Researcher: The target is the T9SS type A sorting domain-containing protein from Nitrosopumilales, possibly one domain of it, and the binder is a nanobody. Numbering runs sequentially along each chain.

Target: MRSRSAVIEAQFDNDKLILSGAVYKTLSFSEDLFIDIFDQRGNLVNEVALKDGASGHFSKVISQPFSPGVYVAQLEYHDLIVTDFFSVN

Starting nanobody: QVQLQESGGGLVQAGGSLRLSCAASGTSVINVASGWYRQAPGKEREFVAAITYRGYTNYADSVKGRFTISRDNAKNTVYLQMNSLKPEDTAVYYCAVLAFDLSELRLKEYWGQGTQVTVSS

Modelled complex:
């Protein structure tokens, strides 16, 4: 049974991307976490750094232009990988 | 839709080396992780090695130090370099990809058809 996990939620509202969630695994202070944003063709369109380590919870607002379409947000830390998606109209 | 094609298997003497390749084709997925599993006759399929999108690698204890997984993103290909092969490495090796499927909007596992590796003593 896995003793650690993470969650990520991506919501797009009013031209802003809101990324929130938590990483319950203990993190190294010297390691950055990244959330990669992919478009519906699989291209990496942004890499959002999370600099918080110990608490594990995060909330980030991204105010970048997104073309209409479906996007995937992916958080990866070692073998821990979680995804969510959002739509832009 | 992703199709996976393994290659590089064959017959090799103990102590030898092989490099397996897994070429991915298709569209509308975000690769999360890629890996190799193997199944010997009469045994359950077992994990061998995996590499994540950002390059984190993981290995079964039985192959650590002998096998190396790698990826070439330009070719959409994952490799398994197998050194110091032993008869007990004899198995069908399967490529597997965990990816987010953009048409179904969920994580899916994709599997190749397998390539035979036979290590003679």
């Amino acid at each position: 049974m896995r003793s650690r996990s993470a969650v990520i939620e991506a919501q797009f509202d009013n031209d802003k991307l809101i990324l929130s969630g938590a990483v319950y695994k203990t993190l190294s202070f010297s390691e950055d976490l990244f959330i990669d944003i992919f478009d519906q063709r699989g291209n990496l369109v942004n890499e959002v750094a999370l600099k918080d380590g110990a608490s594990g919870h995060f909330s980030k607002v991204i105010s970048q232009p997104f073309s209409p379409g479906v996007y995937v947000a992916q958080l990866e830390y070692h073998d821990l990988i979680v995804t969510d998606f959002f739509s832009v109209n | 839709q992703v199709q996976l094609q393994e290659s590089g298997g064959g017959l090799v003497q103990a102590g030898g080396s092989l490099r397996l390749s897994c070429a991915a084709s298709g569209t509308s997925v975000i690769n999360v992780a890629s890996g190799w599993y193997r199944q010997a006759p009469g045994k359950e399929r077992e994990f061998v090695a995996a590499i994540t999108y950002r390059g984190y690698t993981n290995y079964a204890d039985s192959v650590k130090g002998r096998f190396t997984i790698s990826r070439d993103n330009a070719k959409n290909t994952v490799y398994l370099q197998m050194n110091s092969l032993k008869p007990e490495d004899t198995a069908v090796y399967y490529c597997a990809v965990l990816a987010f499927d953009l048409s179904e909007l969920r994580l899916k596992e994709y599997w190749g058809q397998g390539t035979q590796v036979t290590v003679s003593s």

Modeller: The structures and every effect on binding discussed here are computed by a model, not measured.

Researcher: Take the starting nanobody as the baseline. The first variant carries two mutations, I30L in CDR1 and L102F in CDR3. How does it do?

Modeller: It is favored by the calculation and becomes the baseline. In CDR3, L102 packs only against the target's Q40, whereas F102 reaches D39, Q40, V70, Y71 and V72. In CDR1, L30 keeps the target's F38 and V72 but loses G42. The larger aromatic ring probably helps by covering more surface, though the two mutations aren't tested apart.

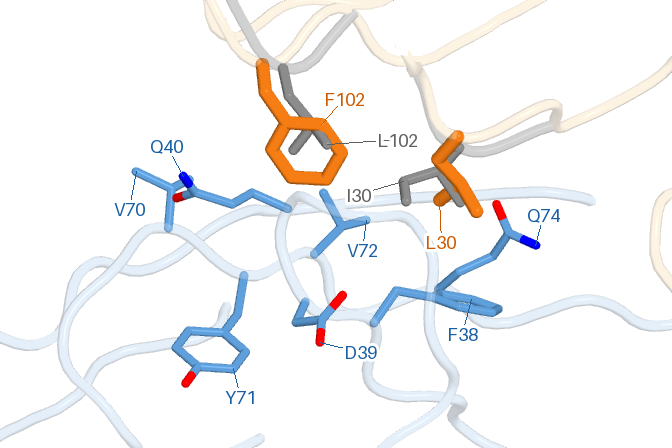
I30L and L102F, with the old side chains in gray, the new ones in orange and target residues including F38, Q40, V70 and V72 in blue. Throughout, dashed lines are the polar contacts of just the one model drawn; the description keeps to bonds found in a majority of the models.

Researcher: Now S28W in CDR1 together with Y53K in CDR2?

Modeller: Predicted binding is about the same, so the baseline stays. The S28 side chain hydrogen-bonds to the backbone of the target's R41; W28 gives that up and only grazes Q40. K53 still packs against the target's F38, as Y53 does. A lysine's long carbon chain can lie against a ring, which may be why the swap is tolerated.

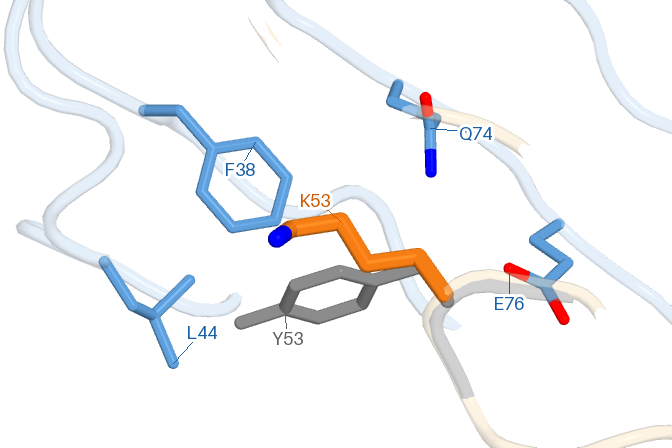
Y53K beside the target's F38, L44, Q74 and E76.

Researcher: What about two changes in CDR2, Y53F and Y56H?

Modeller: Predicted binding is weaker, and neither mutation is kept. F53 holds the same contact with the target's F38. At the other position, Y56 packs against the target's H78 and D79, while H56 keeps only H78. The smaller histidine ring may cover too little here, but the pair can't be separated.

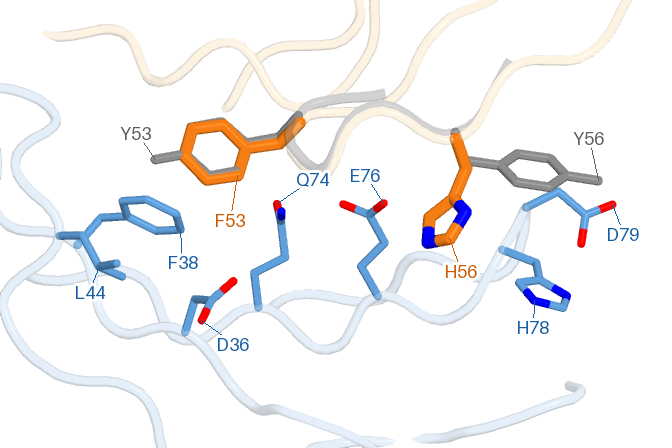
Y53F and Y56H near the target's F38, E76, H78 and D79.

Researcher: And Y56R in CDR2 with L105P in CDR3?

Modeller: This variant is strongly disfavored by the calculation, so the baseline is unchanged. R56 retains the target's H78 but not D79. L105 packs against the target's V70 and F85, and P105 keeps only F85. Both sites lose packing, which fits the direction of the result without saying which mutation costs more.

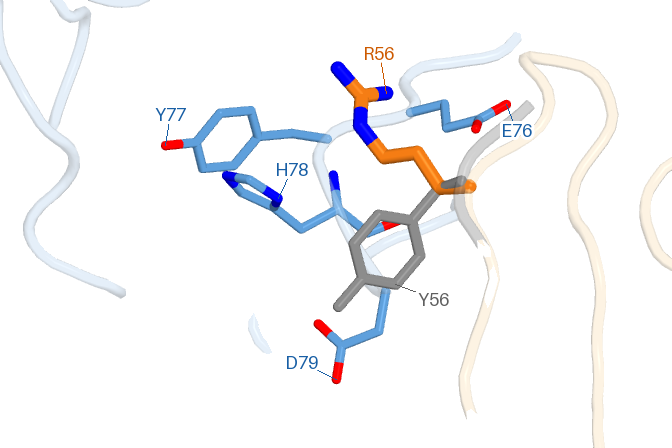
Y56R beside the target's E76, Y77, H78 and D79.

Researcher: A33L is a single mutation in CDR1. Does a bigger side chain there matter?

Modeller: It makes no real difference to the predicted affinity, and A33 stays. A33 has no steady contact with the target, and L33 only brushes I81. The added bulk seems to find little surface to cover.

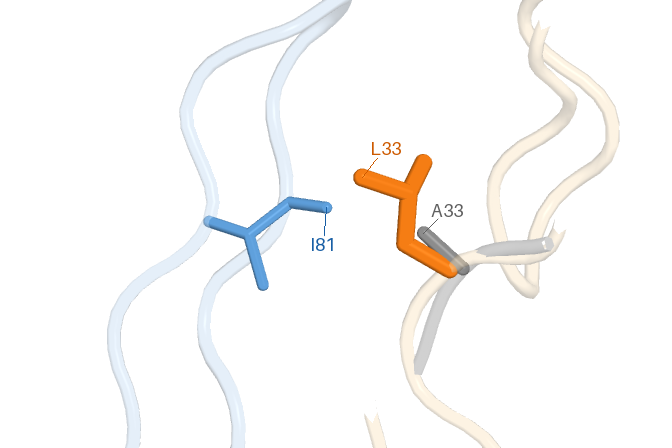
A33L near the target's I81.

Researcher: Next, R54Y in CDR2 and L105I in CDR3?

Modeller: Predicted binding is much weaker, and the baseline stands. R54 is heavily engaged: it forms salt bridges with the target's D36 and E47, packs against F34 and E76, and hydrogen-bonds to E76 through its own backbone. L105 packs against V70 and F85. In the variant, the model places neither new residue reliably. Tyrosine has no positive charge to offer those acids, a likely part of the loss, though L105I may contribute.

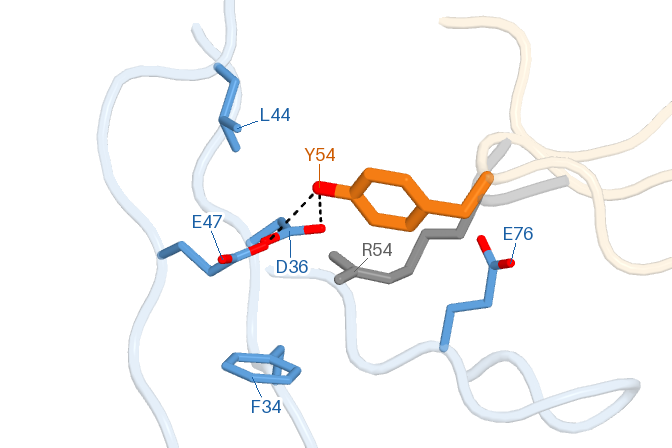
R54Y among the target's F34, D36, E47 and E76.

Researcher: Consider F102H alone, in CDR3.

Modeller: Predicted affinity is lower, so F102 is retained. H102 packs against the target's Q40 and V70 but no longer against D39, Y71 or V72. V32 in CDR1 picks up a contact with Q74, evidently not enough to compensate. Histidine is smaller and more polar than phenylalanine, which probably suits this partly greasy patch less well.

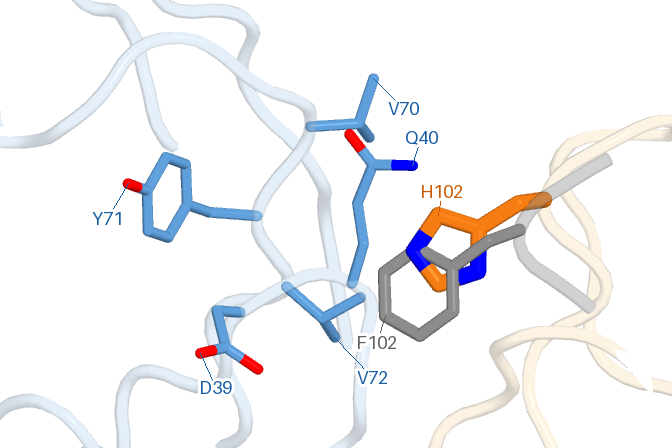
F102H beside the target's D39, Q40, V70, Y71 and V72.

Researcher: Y53M, on its own in CDR2?

Modeller: Disfavored by the calculation; Y53 stays. M53 itself looks well connected, packing against the target's F38 and E76 and hydrogen-bonding to E76 through its backbone. But the whole pose shifts: L30 loses F38 and V72, and V32 loses I81, while N31 and T52 gain contacts. The lost nonpolar packing in CDR1 may outweigh those gains.

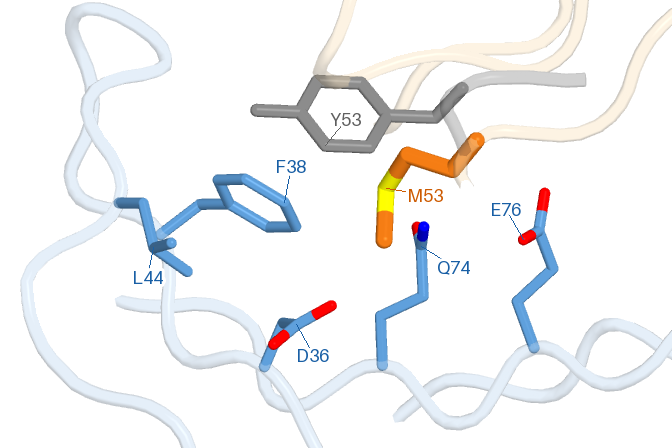
Y53M near the target's D36, F38, L44, Q74 and E76.

Researcher: V32L in CDR1 plus Y53W in CDR2?

Modeller: Predicted binding is stronger, and both mutations enter the baseline. W53 packs against the target's D36, F38 and L44, where Y53 meets only F38. L32 keeps the contact with I81 that V32 has, while T52 loses its own contact with I81. The broad tryptophan surface is a plausible source of the gain, but V32L comes with it and can't be ruled out.

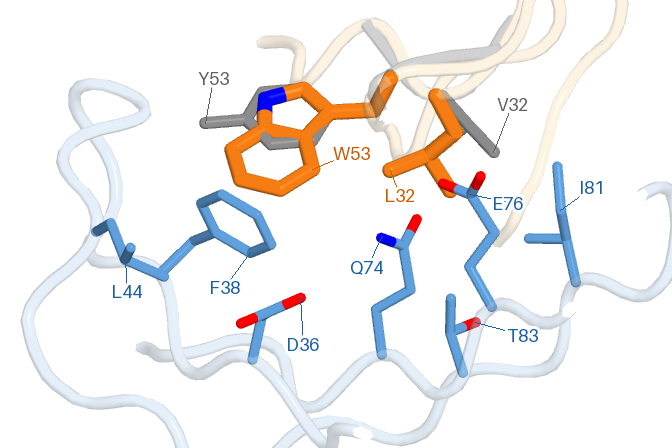
V32L and Y53W beside the target's D36, F38, L44 and I81.

Researcher: With L32 and W53 in place, how about Y56R in CDR2 and F100L in CDR3?

Modeller: This pair is strongly disfavored, and the baseline holds. R56 merely skims several target residues, among them E76 and H78, instead of packing firmly against H78 and D79. L100 keeps the contacts of F100 with the target's V72 and F85. Elsewhere, L30 loses V72, and F102 trades V70 for F85. Losing the tyrosine's ring at 56 probably hurts, but F100L may share the blame.

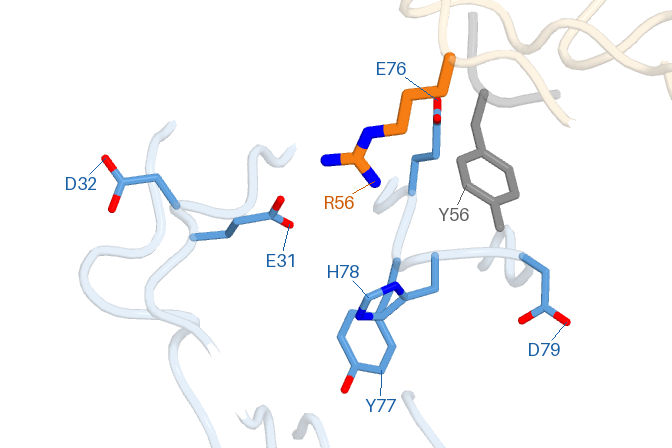
Y56R with the target's E31, D32, E76, H78 and D79.

Researcher: V29R puts a positive charge into CDR1. Any effect?

Modeller: Essentially none in the prediction, so V29 stays. Neither V29 nor R29 has a steady contact with the target. With no partner in reach, the charge appears to have nothing to act on.

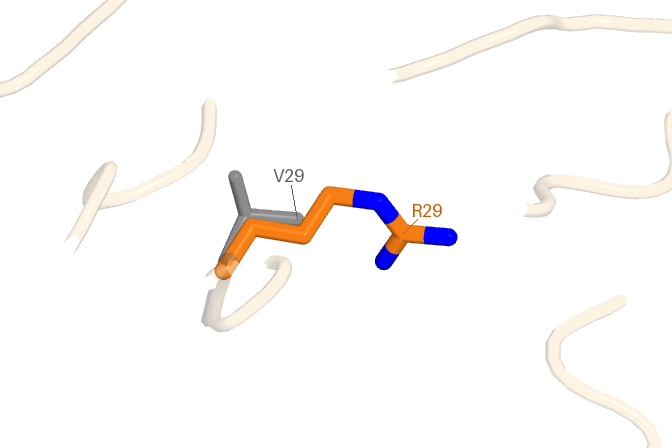
V29R, with no target residue close enough to be drawn.

Researcher: Position 30 again: L30V in CDR1?

Modeller: Favored by the calculation, and V30 joins the baseline. The contacts don't readily explain it. V30 still packs against the target's F38 but loses V72, while the neighboring L32 gains Q74. On contacts alone this looks like an even trade, so the reason stays open.

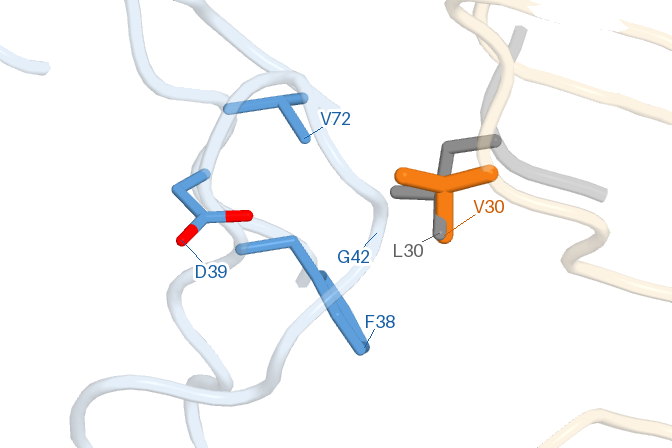
L30V near the target's F38, D39, G42 and V72.

Researcher: Then Y56W, alone in CDR2?

Modeller: Predicted affinity is about level with the baseline, which keeps Y56. W56 packs against the target's H78 and D79 just as Y56 does. One large aromatic side chain seems able to stand in for the other.

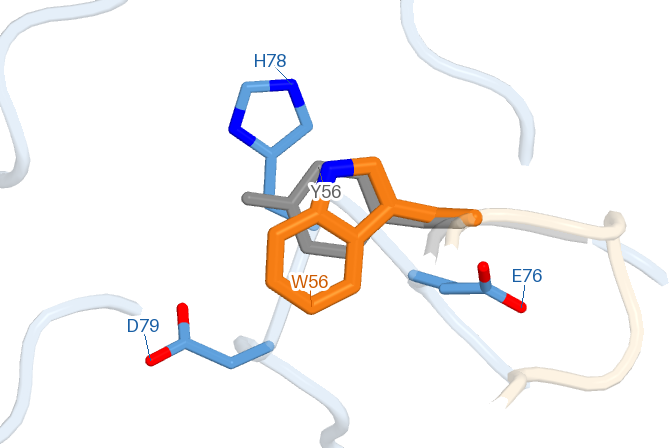
Y56W beside the target's E76, H78 and D79.

Researcher: L32P in CDR1 with T52S in CDR2?

Modeller: Again the calculation sees no meaningful change, and neither mutation is adopted. P32 keeps the packing of L32 against the target's Q74 and I81. S52 keeps the hydrogen bond to E76 but not the packing there. V30 loses F38, yet N31 and F100 both gain it, and N31 also hydrogen-bonds to Q74. Losses and gains may roughly cancel.

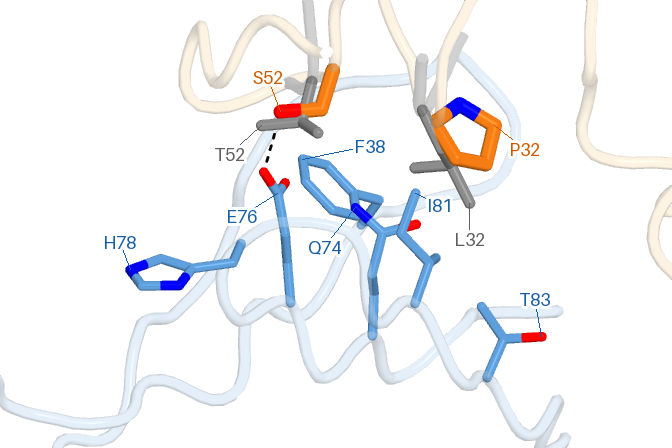
L32P and T52S near the target's Q74, E76 and I81.

Researcher: What of T52Y in CDR2 and F102Y in CDR3?

Modeller: Predicted binding is much weaker; the baseline remains. Y52 packs against the target's D79 and I81 but gives up the hydrogen bond and packing T52 has with E76. Y102 hydrogen-bonds to the backbone of D39 and still packs against Q40, V70 and V72, losing Y71. W53 also drops D36. The lost E76 contacts may matter, but the two mutations can't be told apart.

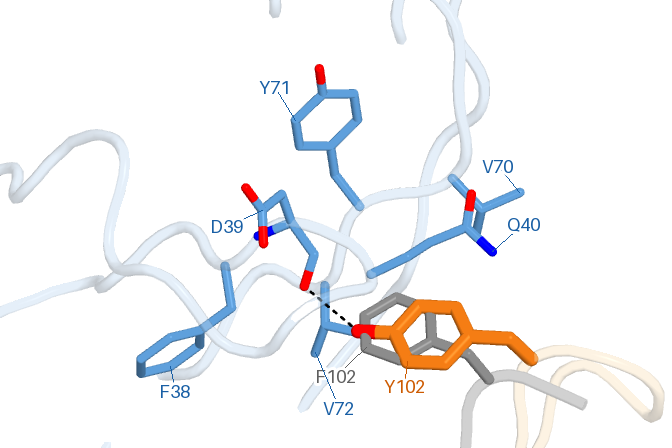
F102Y beside the target's D39, Q40, V70, Y71 and V72.

Researcher: V30P, by itself in CDR1?

Modeller: Strongly disfavored, so V30 stays. P30 still packs against the target's F38, exactly as V30 does, so the contacts don't account for the drop.

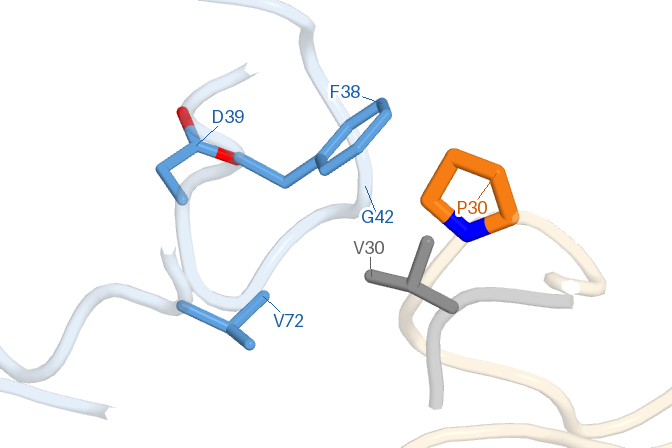
V30P near the target's F38, D39, G42 and V72.

Researcher: And W53A together with G55N, both in CDR2?

Modeller: Predicted affinity is lower, and both original residues are kept. W53 packs against the target's D36, F38 and L44; A53 only touches E76 in passing. G55 barely meets E76 to begin with, and N55 has no steady contact. The loss of the large side chain at 53 is the likelier cause, though G55N isn't tested separately.

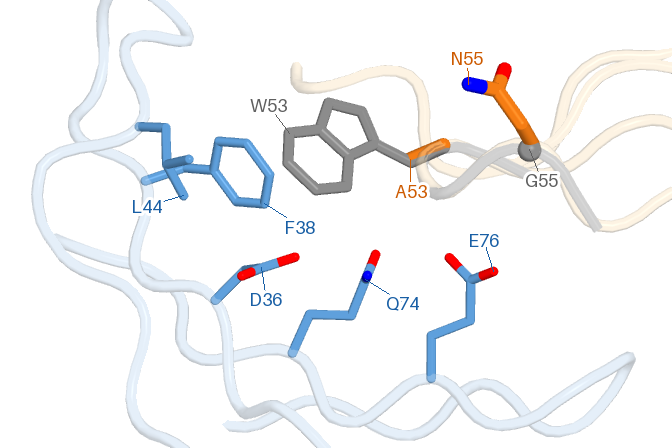
W53A and G55N beside the target's D36, F38, L44 and E76.

Researcher: G55Y in CDR2 with F102S in CDR3?

Modeller: The predicted loss is large, and the baseline is unchanged. Y55 makes no steady contact with the target. S102 keeps Q40 and V70 but loses D39, Y71 and V72, while V30 lets go of F38 and L32 of I81. New contacts from S28 and N31 don't make up for this. A small polar serine covers far less than phenylalanine, a probable factor alongside G55Y.

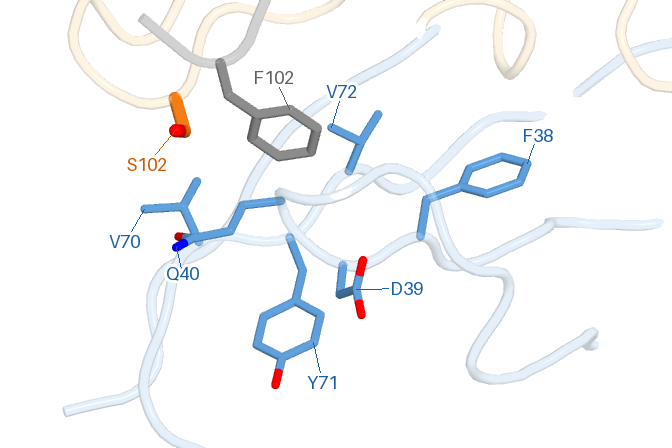
F102S near the target's D39, Q40, V70, Y71 and V72.

Researcher: F102L and L107I, both in CDR3?

Modeller: Much weaker predicted binding, and neither is carried forward. L102 packs against the target's Q40, V70 and V72, without D39 or Y71. L107 packs against T83, which I107 only grazes. Leucine is nonpolar like phenylalanine but has no ring, so reach may count at 102 as well as greasiness; L107I clouds that reading.

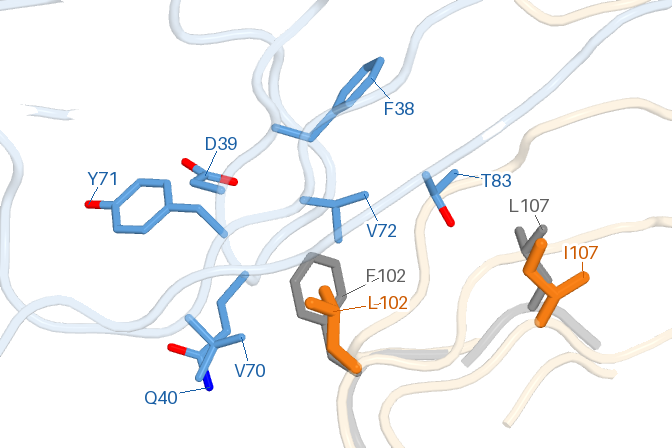
F102L and L107I beside the target's Q40, V70, Y71, V72 and T83.

Researcher: Where does that leave the design?

Modeller: The last baseline is the overall best, with a large predicted gain over the start. It carries I30V, V32L, Y53W and L102F.

Final nanobody: QVQLQESGGGLVQAGGSLRLSCAASGTSVVNLASGWYRQAPGKEREFVAAITWRGYTNYADSVKGRFTISRDNAKNTVYLQMNSLKPEDTAVYYCAVLAFDFSELRLKEYWGQGTQVTVSS

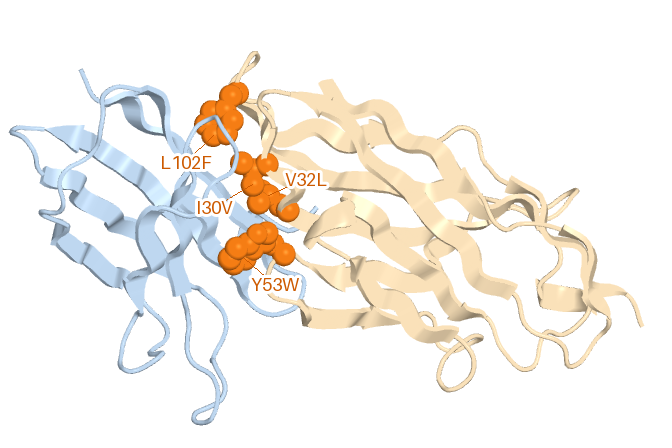
The whole final complex, with the target in pale blue, the nanobody in pale orange and the changed side chains as orange spheres.

Researcher: So what does this target want from a binder?

Modeller: The predictions favor a large aromatic residue at three positions. At 102, F spans the target's D39, Q40, V70, Y71 and V72; H alone is worse, and Y, S and L all fare badly in paired variants. At 53, W covers D36, F38 and L44. F, M and A go with weaker predictions there, though K, paired with S28W, is neutral. At 56, Y or W suits H78 and D79, while H and R appear only in variants that lose.

R54 is worth keeping for its positive charge facing the target's D36 and E47, although its one replacement came with L105I. T52 or S52 can hydrogen-bond to E76, while Y52 loses that bond in a poor pair. In CDR1, V is best at 30 and P is to be avoided; L or P at 32 can pack against Q74 and I81. F100, L105 and L107 supply nonpolar packing in CDR3, and every variant that alters them does much worse, always with a second mutation present. Changes at 29 and 33 achieve little, since those positions hardly meet the target.